# Shaping a minibinder for a Legionellales HIT domain protein

The target is a HIT domain-containing protein from Legionellales.

Target sequence: MFSIDERILNSSVFVCESRLSTVLVKNDSRFPWLLLVPRVEGVQEITQLSPKQQLVLMEEIDLFSRVLQACCEPDKLNIGALGNIVSQLHIHIVARFKTDIAWPHSVWQPLADSCSYDLQTLEIFIGRIKEQITCLSRPADLLLFPK

Starting minibinder: GLDMAGLEEFIEKFFNAPSLSEELIEEVKAKAREAIAAVRSLLDNGELKNEDDASYMLDAFMAMATYVEHKTKDPQAAELMVQIEGLFKRVDAL

In silico complex, binder last:
């Protein structure tokens, strides 16, 4: 049975279910950061998804990239699938700013202490994300979020 | 065939619901069982004409069952997830 690795769950907060993925916000207030976890048992690499699933995943990466762009107006997006610590396939989409603490370096390096969101700030951010999903999604993108 | 119009109506109902009520949970499970039976029957009989519709229907119920299982730990939702996973493999093998 598909389940999300506890290390992902313990470091992130649920946003919605999309057609292929469970979508979460990584709880690190230094960077606006989404995770997409394809709901496919035992998958560690994109190459293990079917061709159809790969197309859906790319559409979801596009949608949630546009959501972060609308929410944050970043200087860049950084998008990656790493898996060196948590091998379950999960896609990172990170809003980057020339003023952020890691610029111009990646966020996937050892950094000084992470900063959790204060709860109310996180709720506001998730609310903005949900608003932009509603504005930007198409019927084929689908399975958004129950309240 | 697959009832895609009924699926779209139910997706809208599920995602516009103000909460995950017991009635909605039972409806998700009932509709997931119907979808599983329909896809399985078409696969078993060699009658699946639209693989995209089957994949979309399975994705939709996988998403809803995953959400129900996450929120409630309902063992029937978990069982439905396993059955949907098996059907994905059969549709993908076509």

Nothing here has been measured in the lab: every structure and every effect on binding is a computed prediction.

## Binder helices 3 and 4 and the neighboring helix 1

Trial 1 combines S55M and M81F. The binder's Ser55, on helix 3, brushes target Arg19 and Lys52, while its Met81, on helix 4, rests against target Met1 and Phe2. The predicted effect is strongly negative, so the starting design remains the incumbent, the best so far and the basis for the next trial. No reliable complex emerges. Either larger side chain could be crowding the interface.

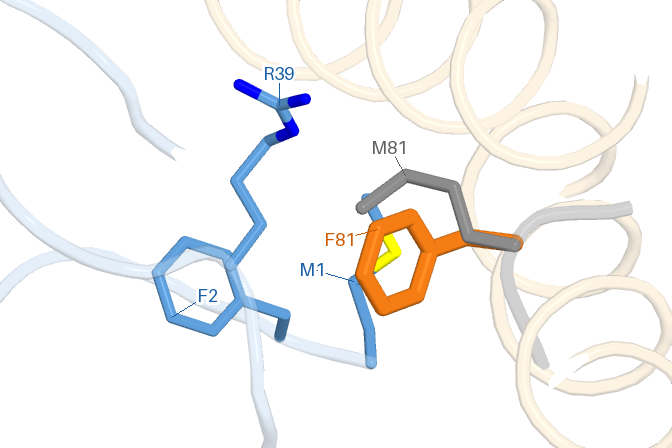
M81F beside target Met1, Phe2 and Arg39, with the old side chain in gray, the new one in orange and target residues in blue. Each close-up shows one of several predicted models, with close polar atoms joined by dashes; the text counts only contacts that most of the models share.

Trial 2 makes Y56I, E69D and F88L. In the binder, Tyr56 lies against target Arg19, Glu69 grazes target Met1, and Phe88 has no lasting contact. This time the predicted effect is negative. Ile56 only skims target Arg19 and Leu142, Asp69 and Leu88 find no steady partner, and binder Glu85 loses its hydrogen bond to the backbone of target Phe2. The looser contacts may explain the decline, though no single substitution can be blamed.

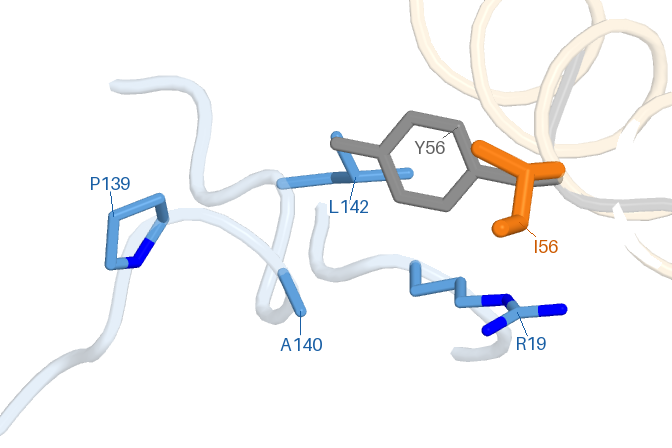
Y56I with target Arg19, Pro139, Ala140 and Leu142.

Trial 3 tests F14Y alone, on helix 1, where the binder's Phe14 makes no consistent contact with the target. The predicted effect is sharply negative, and the binder can no longer be placed with confidence. The only addition is a hydroxyl group, and the contacts do not explain why it costs so much in this design.

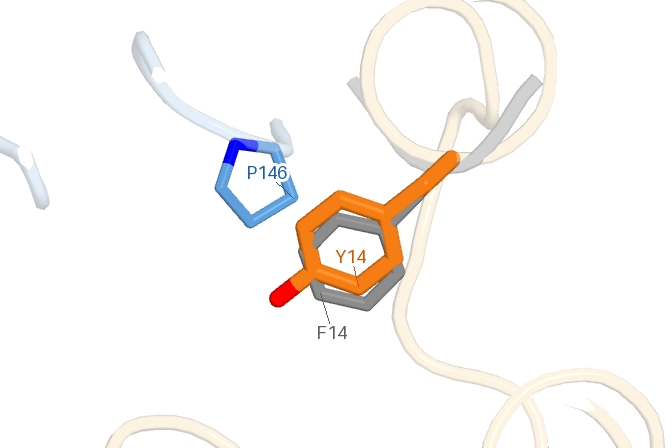
F14Y overlaid on the incumbent's pose, near target Pro146.

Trial 4 pairs S55Q with E85L. Binder Ser55 sits lightly against target Arg19 and Lys52. Binder Glu85 touches target Met1 and hydrogen-bonds to the Phe2 backbone, but also lies near the like-charged target Glu41. The pair has a large negative predicted effect. Gln55 and Leu85 make only glancing contacts, binder Thr66 loses its packing with target Phe2, and binder Met81 loses its packing with target Met1. A leucine side chain removes the charge repulsion but cannot form the hydrogen bond, which may help hold the target's N-terminus in place.

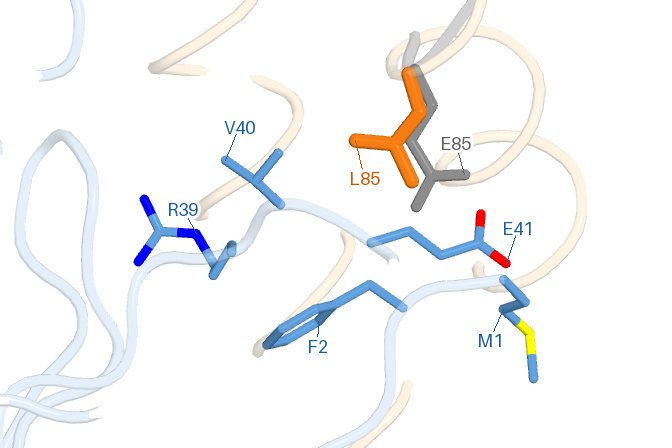
E85L among target Met1, Phe2, Arg39, Val40 and Glu41.

In trial 5, M81F and E85K change two binder residues that both engage target Met1 and Phe2. The predicted effect is strongly negative, with no dependable docking arrangement. Lysine could in principle attract target Glu41, but any such benefit seems outweighed by losing the glutamate, adding a rigid ring at position 81, or both.

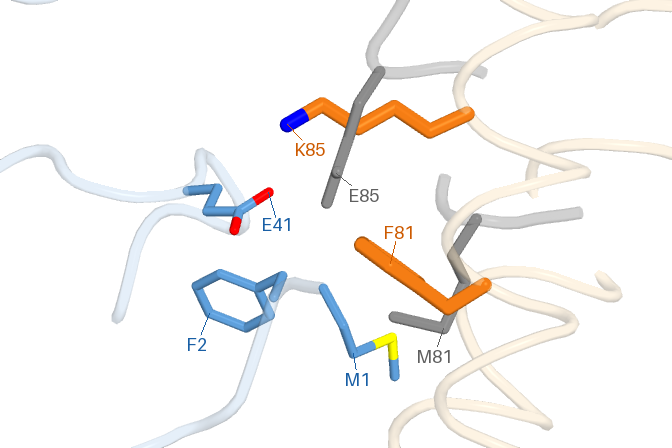
M81F and E85K next to target Met1, Phe2 and Glu41.

Trial 6 brings together M62R, Y67E and E85K. Binder Met62 grazes target Phe2 and Arg39, Tyr67 nestles against target Phe14, Glu17 and Pro146, and Glu85 holds the target's N-terminus. Together they have a heavily negative predicted effect, leaving the binder's position uncertain. Charge is a plausible culprit, since the substitutions would put an arginine near target Arg39 and a glutamate near target Glu17, while also removing an aromatic contact.

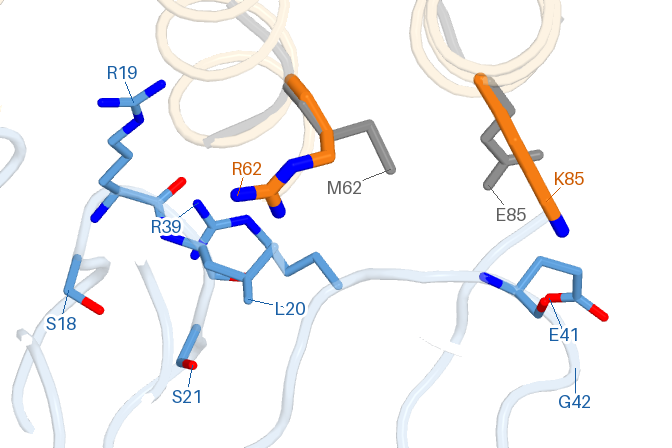
E85K and M62R overlaid on the incumbent's pose, with target residues including Arg19, Arg39 and Glu41.

Trial 7 is the single substitution A63G. Binder Ala63, in the middle of helix 3, makes faint contact with target Glu17, Ser18 and Arg39. Removing its methyl group has a strongly negative predicted effect, and no convincing complex forms. Glycine makes a backbone more flexible, so alanine may matter by steadying the helix or by filling a small space against the target.

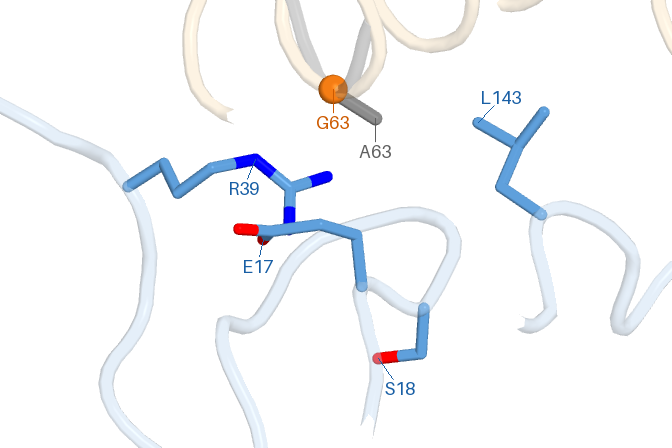
A63G overlaid on the incumbent's pose, facing target Glu17, Ser18, Arg39 and Leu143.

Trial 8 introduces Y56Q and D92T. Binder Tyr56 leans on target Arg19, and binder Asp92 just reaches target Ser50 and Gln53. The predicted effect is negative by a wide margin, and the docking becomes unreliable. Losing the tyrosine's broad packing surface is a reasonable explanation, although threonine, a modest helix former, could contribute.

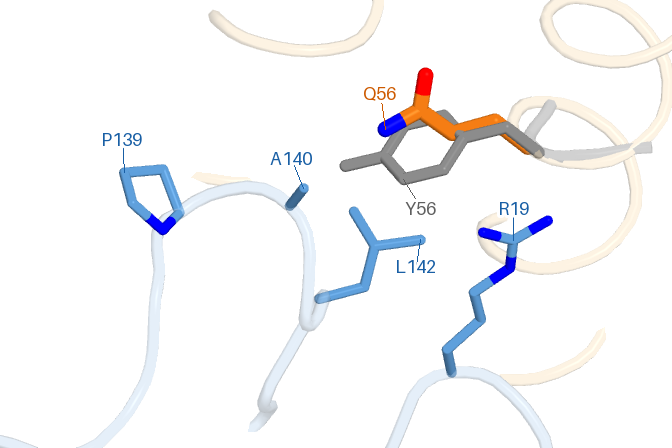
Y56Q alongside target Arg19, Pro139, Ala140 and Leu142.

Trial 9 enlarges three side chains on helix 3 with S55Q, M62W and T66W. Binder Ser55 lightly touches target Arg19 and Lys52. Target Phe2 and Arg39 meet binder Met62 loosely and Thr66 closely. The result is a large negative predicted effect, without a trustworthy bound structure. Two tryptophans a helical turn apart probably need more room than this patch offers.

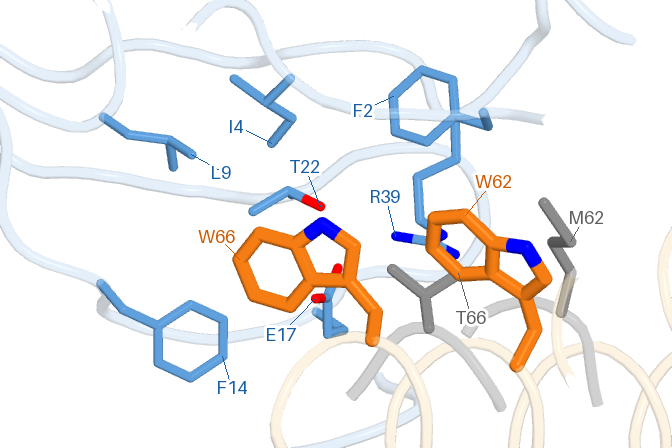
T66W and M62W amid target residues including Phe2, Ile4, Leu9 and Arg39.

Trial 10 makes F15E and E85D. Binder Phe15 lies against target Leu143 and Phe145, while binder Glu85 bonds to the backbone of target Phe2. The predicted effect is strongly negative, and the binder finds no well-defined position. A charge may be poorly tolerated beside the target's hydrophobic tail, and aspartate may be too short to keep the backbone bond.

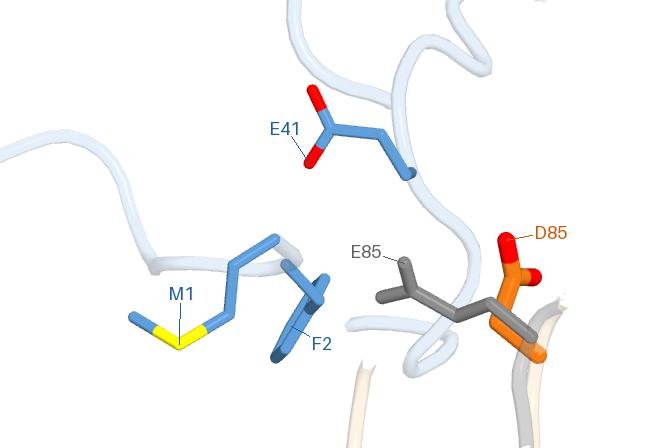
E85D overlaid on the incumbent's pose, near target Met1, Phe2 and Glu41.

Trial 11 combines A78L and V82I on helix 4, where binder Ala78 and Val82 both cradle target Met1. Their predicted effect is steeply negative, with no reliable complex to inspect. Both substitutions keep the patch hydrophobic but add volume, which suggests that the space around the methionine is already filled.

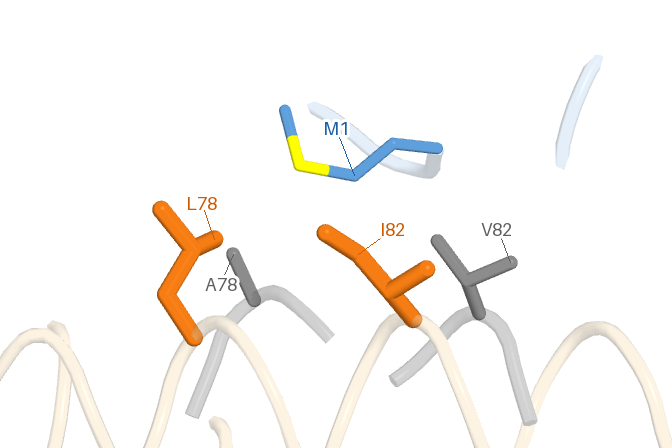
A78L and V82I around target Met1.

## The target's C-terminal tail

Trial 12 makes F15N, A17K and E69M. Binder Phe15 rests on target Leu143 and Phe145, Ala17 in the following loop grazes target Lys147, and Glu69 skims target Met1. The predicted effect is positive, and all three substitutions pass into a new incumbent.

Asn15 hydrogen-bonds to the backbone of target Leu143 and Phe145 and sits against Leu144. Met69 packs against target Met1, Lys17 still only brushes target Lys147, and binder Tyr67 gives up its packing with target Glu17. Asparagine's amide can both donate and accept hydrogen bonds, which suits an exposed stretch of backbone even when the side chains along it are hydrophobic. That is an appealing explanation, but the trial does not isolate it.

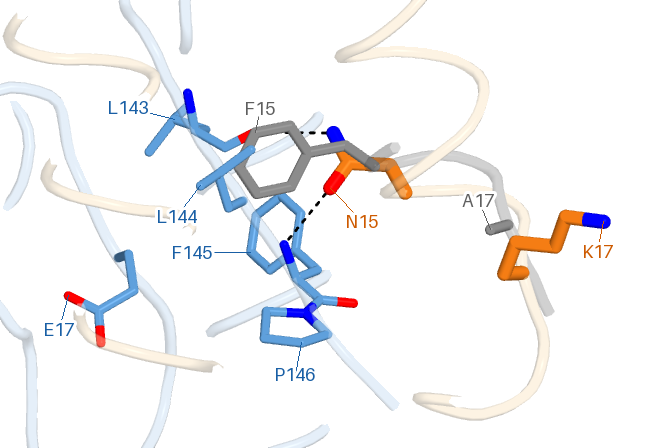
F15N and A17K with target Glu17 and Leu143 through Pro146.

Trial 13 applies F14Y and A63G to this incumbent. Binder Phe14 now lies against target Leu144 and Pro146, and binder Ala63 lightly contacts target Glu17, Ser18, Arg39, Leu142 and Leu144. The predicted effect is strongly negative, and the bound arrangement becomes uncertain. Each substitution is costly alone in the starting design, so either could be responsible here.

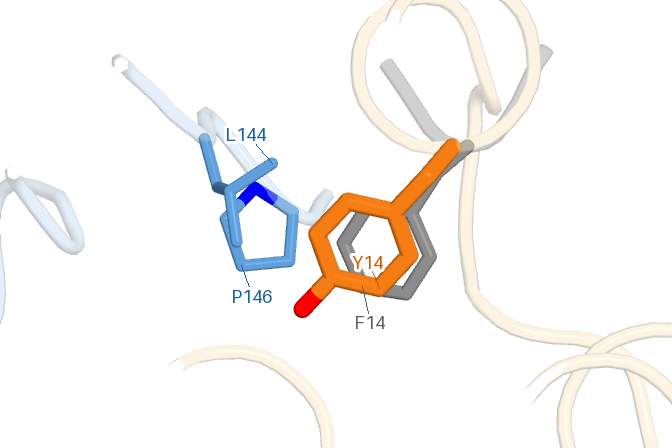
F14Y overlaid on the incumbent's pose, beside target Leu144 and Pro146.

Trial 14 combines F14M, Y56I and M69V. In the binder, Phe14 contacts target Leu144 and Pro146, Tyr56 spans target Arg19 and Leu142, and Met69 meets target Met1. The predicted effect is roughly neutral, and the incumbent stays. Met14 keeps only target Leu144, Ile56 keeps only target Leu142, and Val69 has no steady partner. Binder Met64 also loses its packing with target Leu144. The contacts do not explain why these losses cost so little.

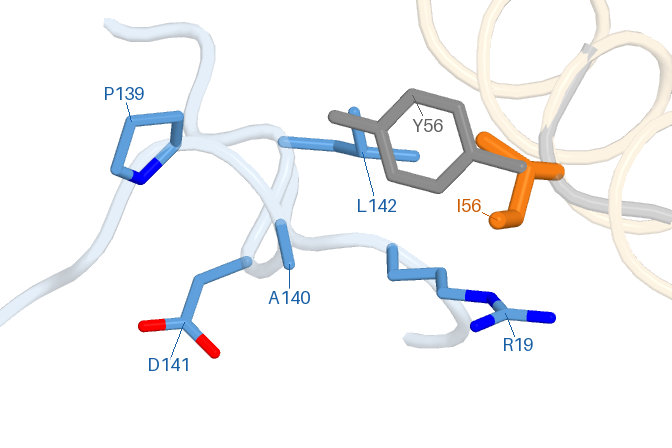
Y56I near target Arg19 and Pro139 through Leu142.

Trial 15 reverses a charge with K17D, at a binder loop position that only just reaches target Lys147. Its predicted effect is negative. Asp17 makes the same faint contact and forms no salt bridge, so the contacts offer no clear reason for the decline. Placing an opposite charge nearby is evidently not enough.

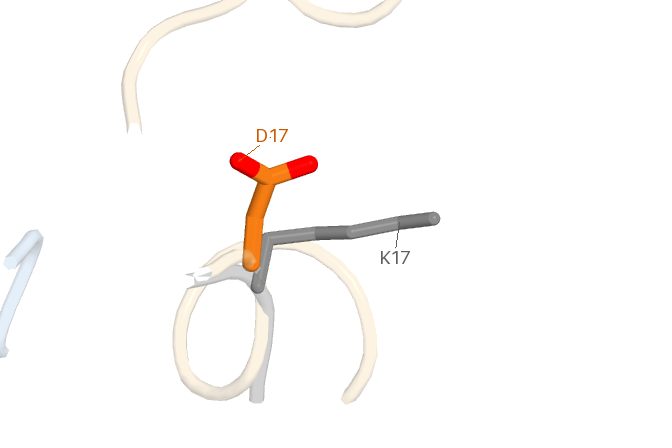
K17D in the binder's loop, with no target residue close enough to be drawn.

Trial 16 pairs F14Y with H70R. Binder Phe14 sits on target Leu144 and Pro146, while binder His70, on helix 3, has no persistent contact. Here the predicted effect is positive, and both substitutions are carried forward.

Tyr14 lies against target Leu144 and Lys147 and makes a backbone hydrogen bond with Lys147. Arg70 reaches target Phe14 and forms a salt bridge with target Glu17. Arginine seems well suited to this spot, offering a long chain for packing and a charged tip for the acid. The gain cannot be divided between the two substitutions. Given trials 3 and 13, the tyrosine appears to depend on the surrounding sequence, and it may be helpful here or merely tolerated.

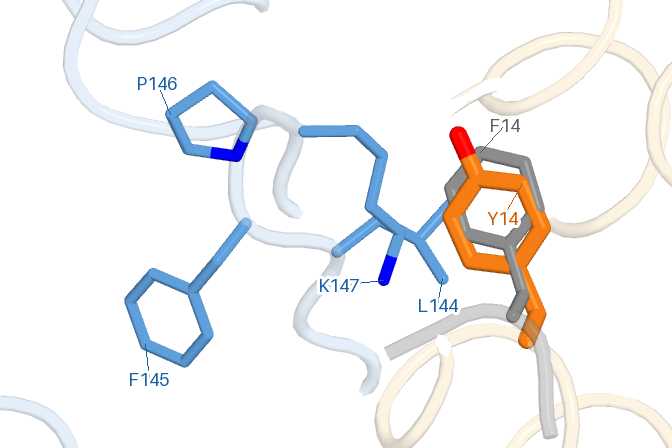
F14Y against target Leu144, Phe145, Pro146 and Lys147.

## Along helix 3

Trial 17 tests M69E, restoring the starting residue where binder Met69 contacts target Met1. The substitution has a positive predicted effect and joins the incumbent. Glu69 still packs against Met1, while binder Arg70 gains a contact with target Leu9 and binder Glu85 loses its packing with target Met1. Glutamate may help position the neighboring arginine while supplying enough carbon surface for the methionine. The result also cautions against crediting E69M for the gain in trial 12.

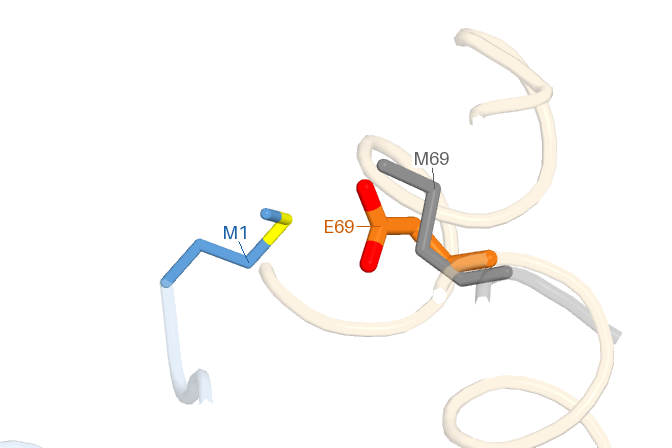
M69E beside target Met1.

Trial 18 makes A63G in the updated incumbent, where binder Ala63 grazes target Glu17, Ser18, Arg39 and Leu144. The predicted effect is strongly negative, and the binder no longer docks convincingly. Every variant with glycine here fares this way, consistent with a need for helix stability or a close fit that the added contacts cannot replace.

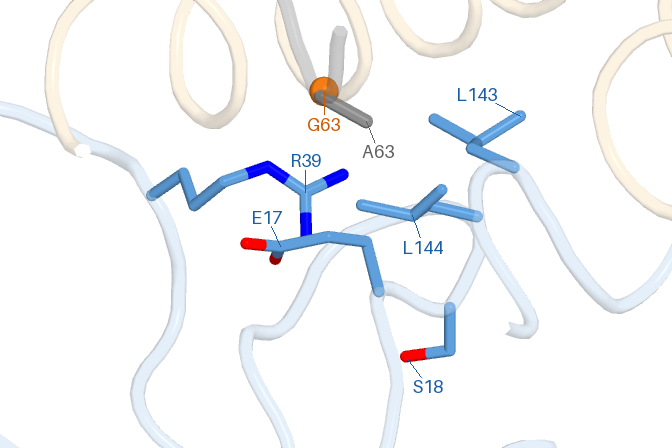
A63G with target Glu17, Ser18, Arg39, Leu143 and Leu144.

## The whole interface

The best design is the one from trial 17. It differs from the start by F14Y, F15N, A17K and H70R, whose combined predicted effect is strongly positive, and its interface is modelled with confidence.

Final sequence: GLDMAGLEEFIEKYNNKPSLSEELIEEVKAKAREAIAAVRSLLDNGELKNEDDASYMLDAFMAMATYVERKTKDPQAAELMVQIEGLFKRVDAL

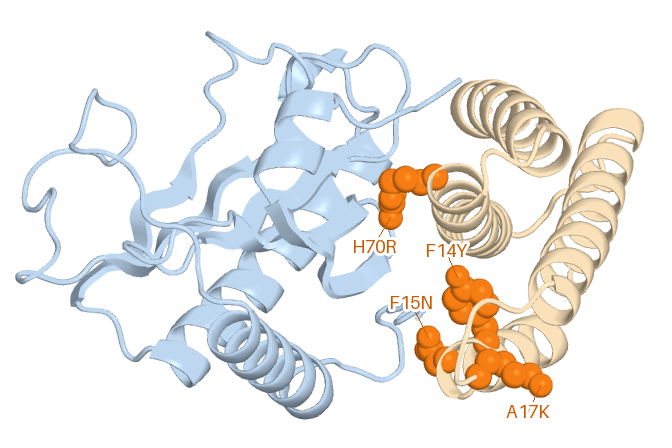
The final complex, with the target in pale blue, the binder in pale orange and side chains that differ from the start as orange spheres.

The predictions favor a binder that holds the target's C-terminal tail by both backbone and side chains. Binder Asn15 supplies the amide for the backbone of target Leu143 and Phe145. Hydrophobic surfaces from binder Ile11, Tyr14, Tyr56, Ala60 and Met64 cover target Leu142 and Leu144. Positions 14 and 56 allow some variation, depending on context, and lysine is preferred to aspartate at 17.

Along helix 3, the favored pattern is complementary charge: binder Asp52 with target Lys52, Asp59 with target Arg19, and Arg70 with target Glu17. Between them, the binder's small polar Ser55 hydrogen-bonds to target Arg19, compact Thr66 fits against target Phe2 and Arg39, and aromatic Tyr67 meets target Phe14 and Pro146. Position 63 is best left as alanine.

At the target's N-terminus, the predictions favor surrounding Met1 with binder Glu69, Ala78, Met81 and Val82, while Glu85 bonds to the backbone of target Phe2. They argue most directly against glycine at binder position 63. On the less specific evidence of combined substitutions, they also disfavor replacing Glu85, putting an acid at 15 or 67, and adding bulk at 55, 62, 66, 78, 81 or 82.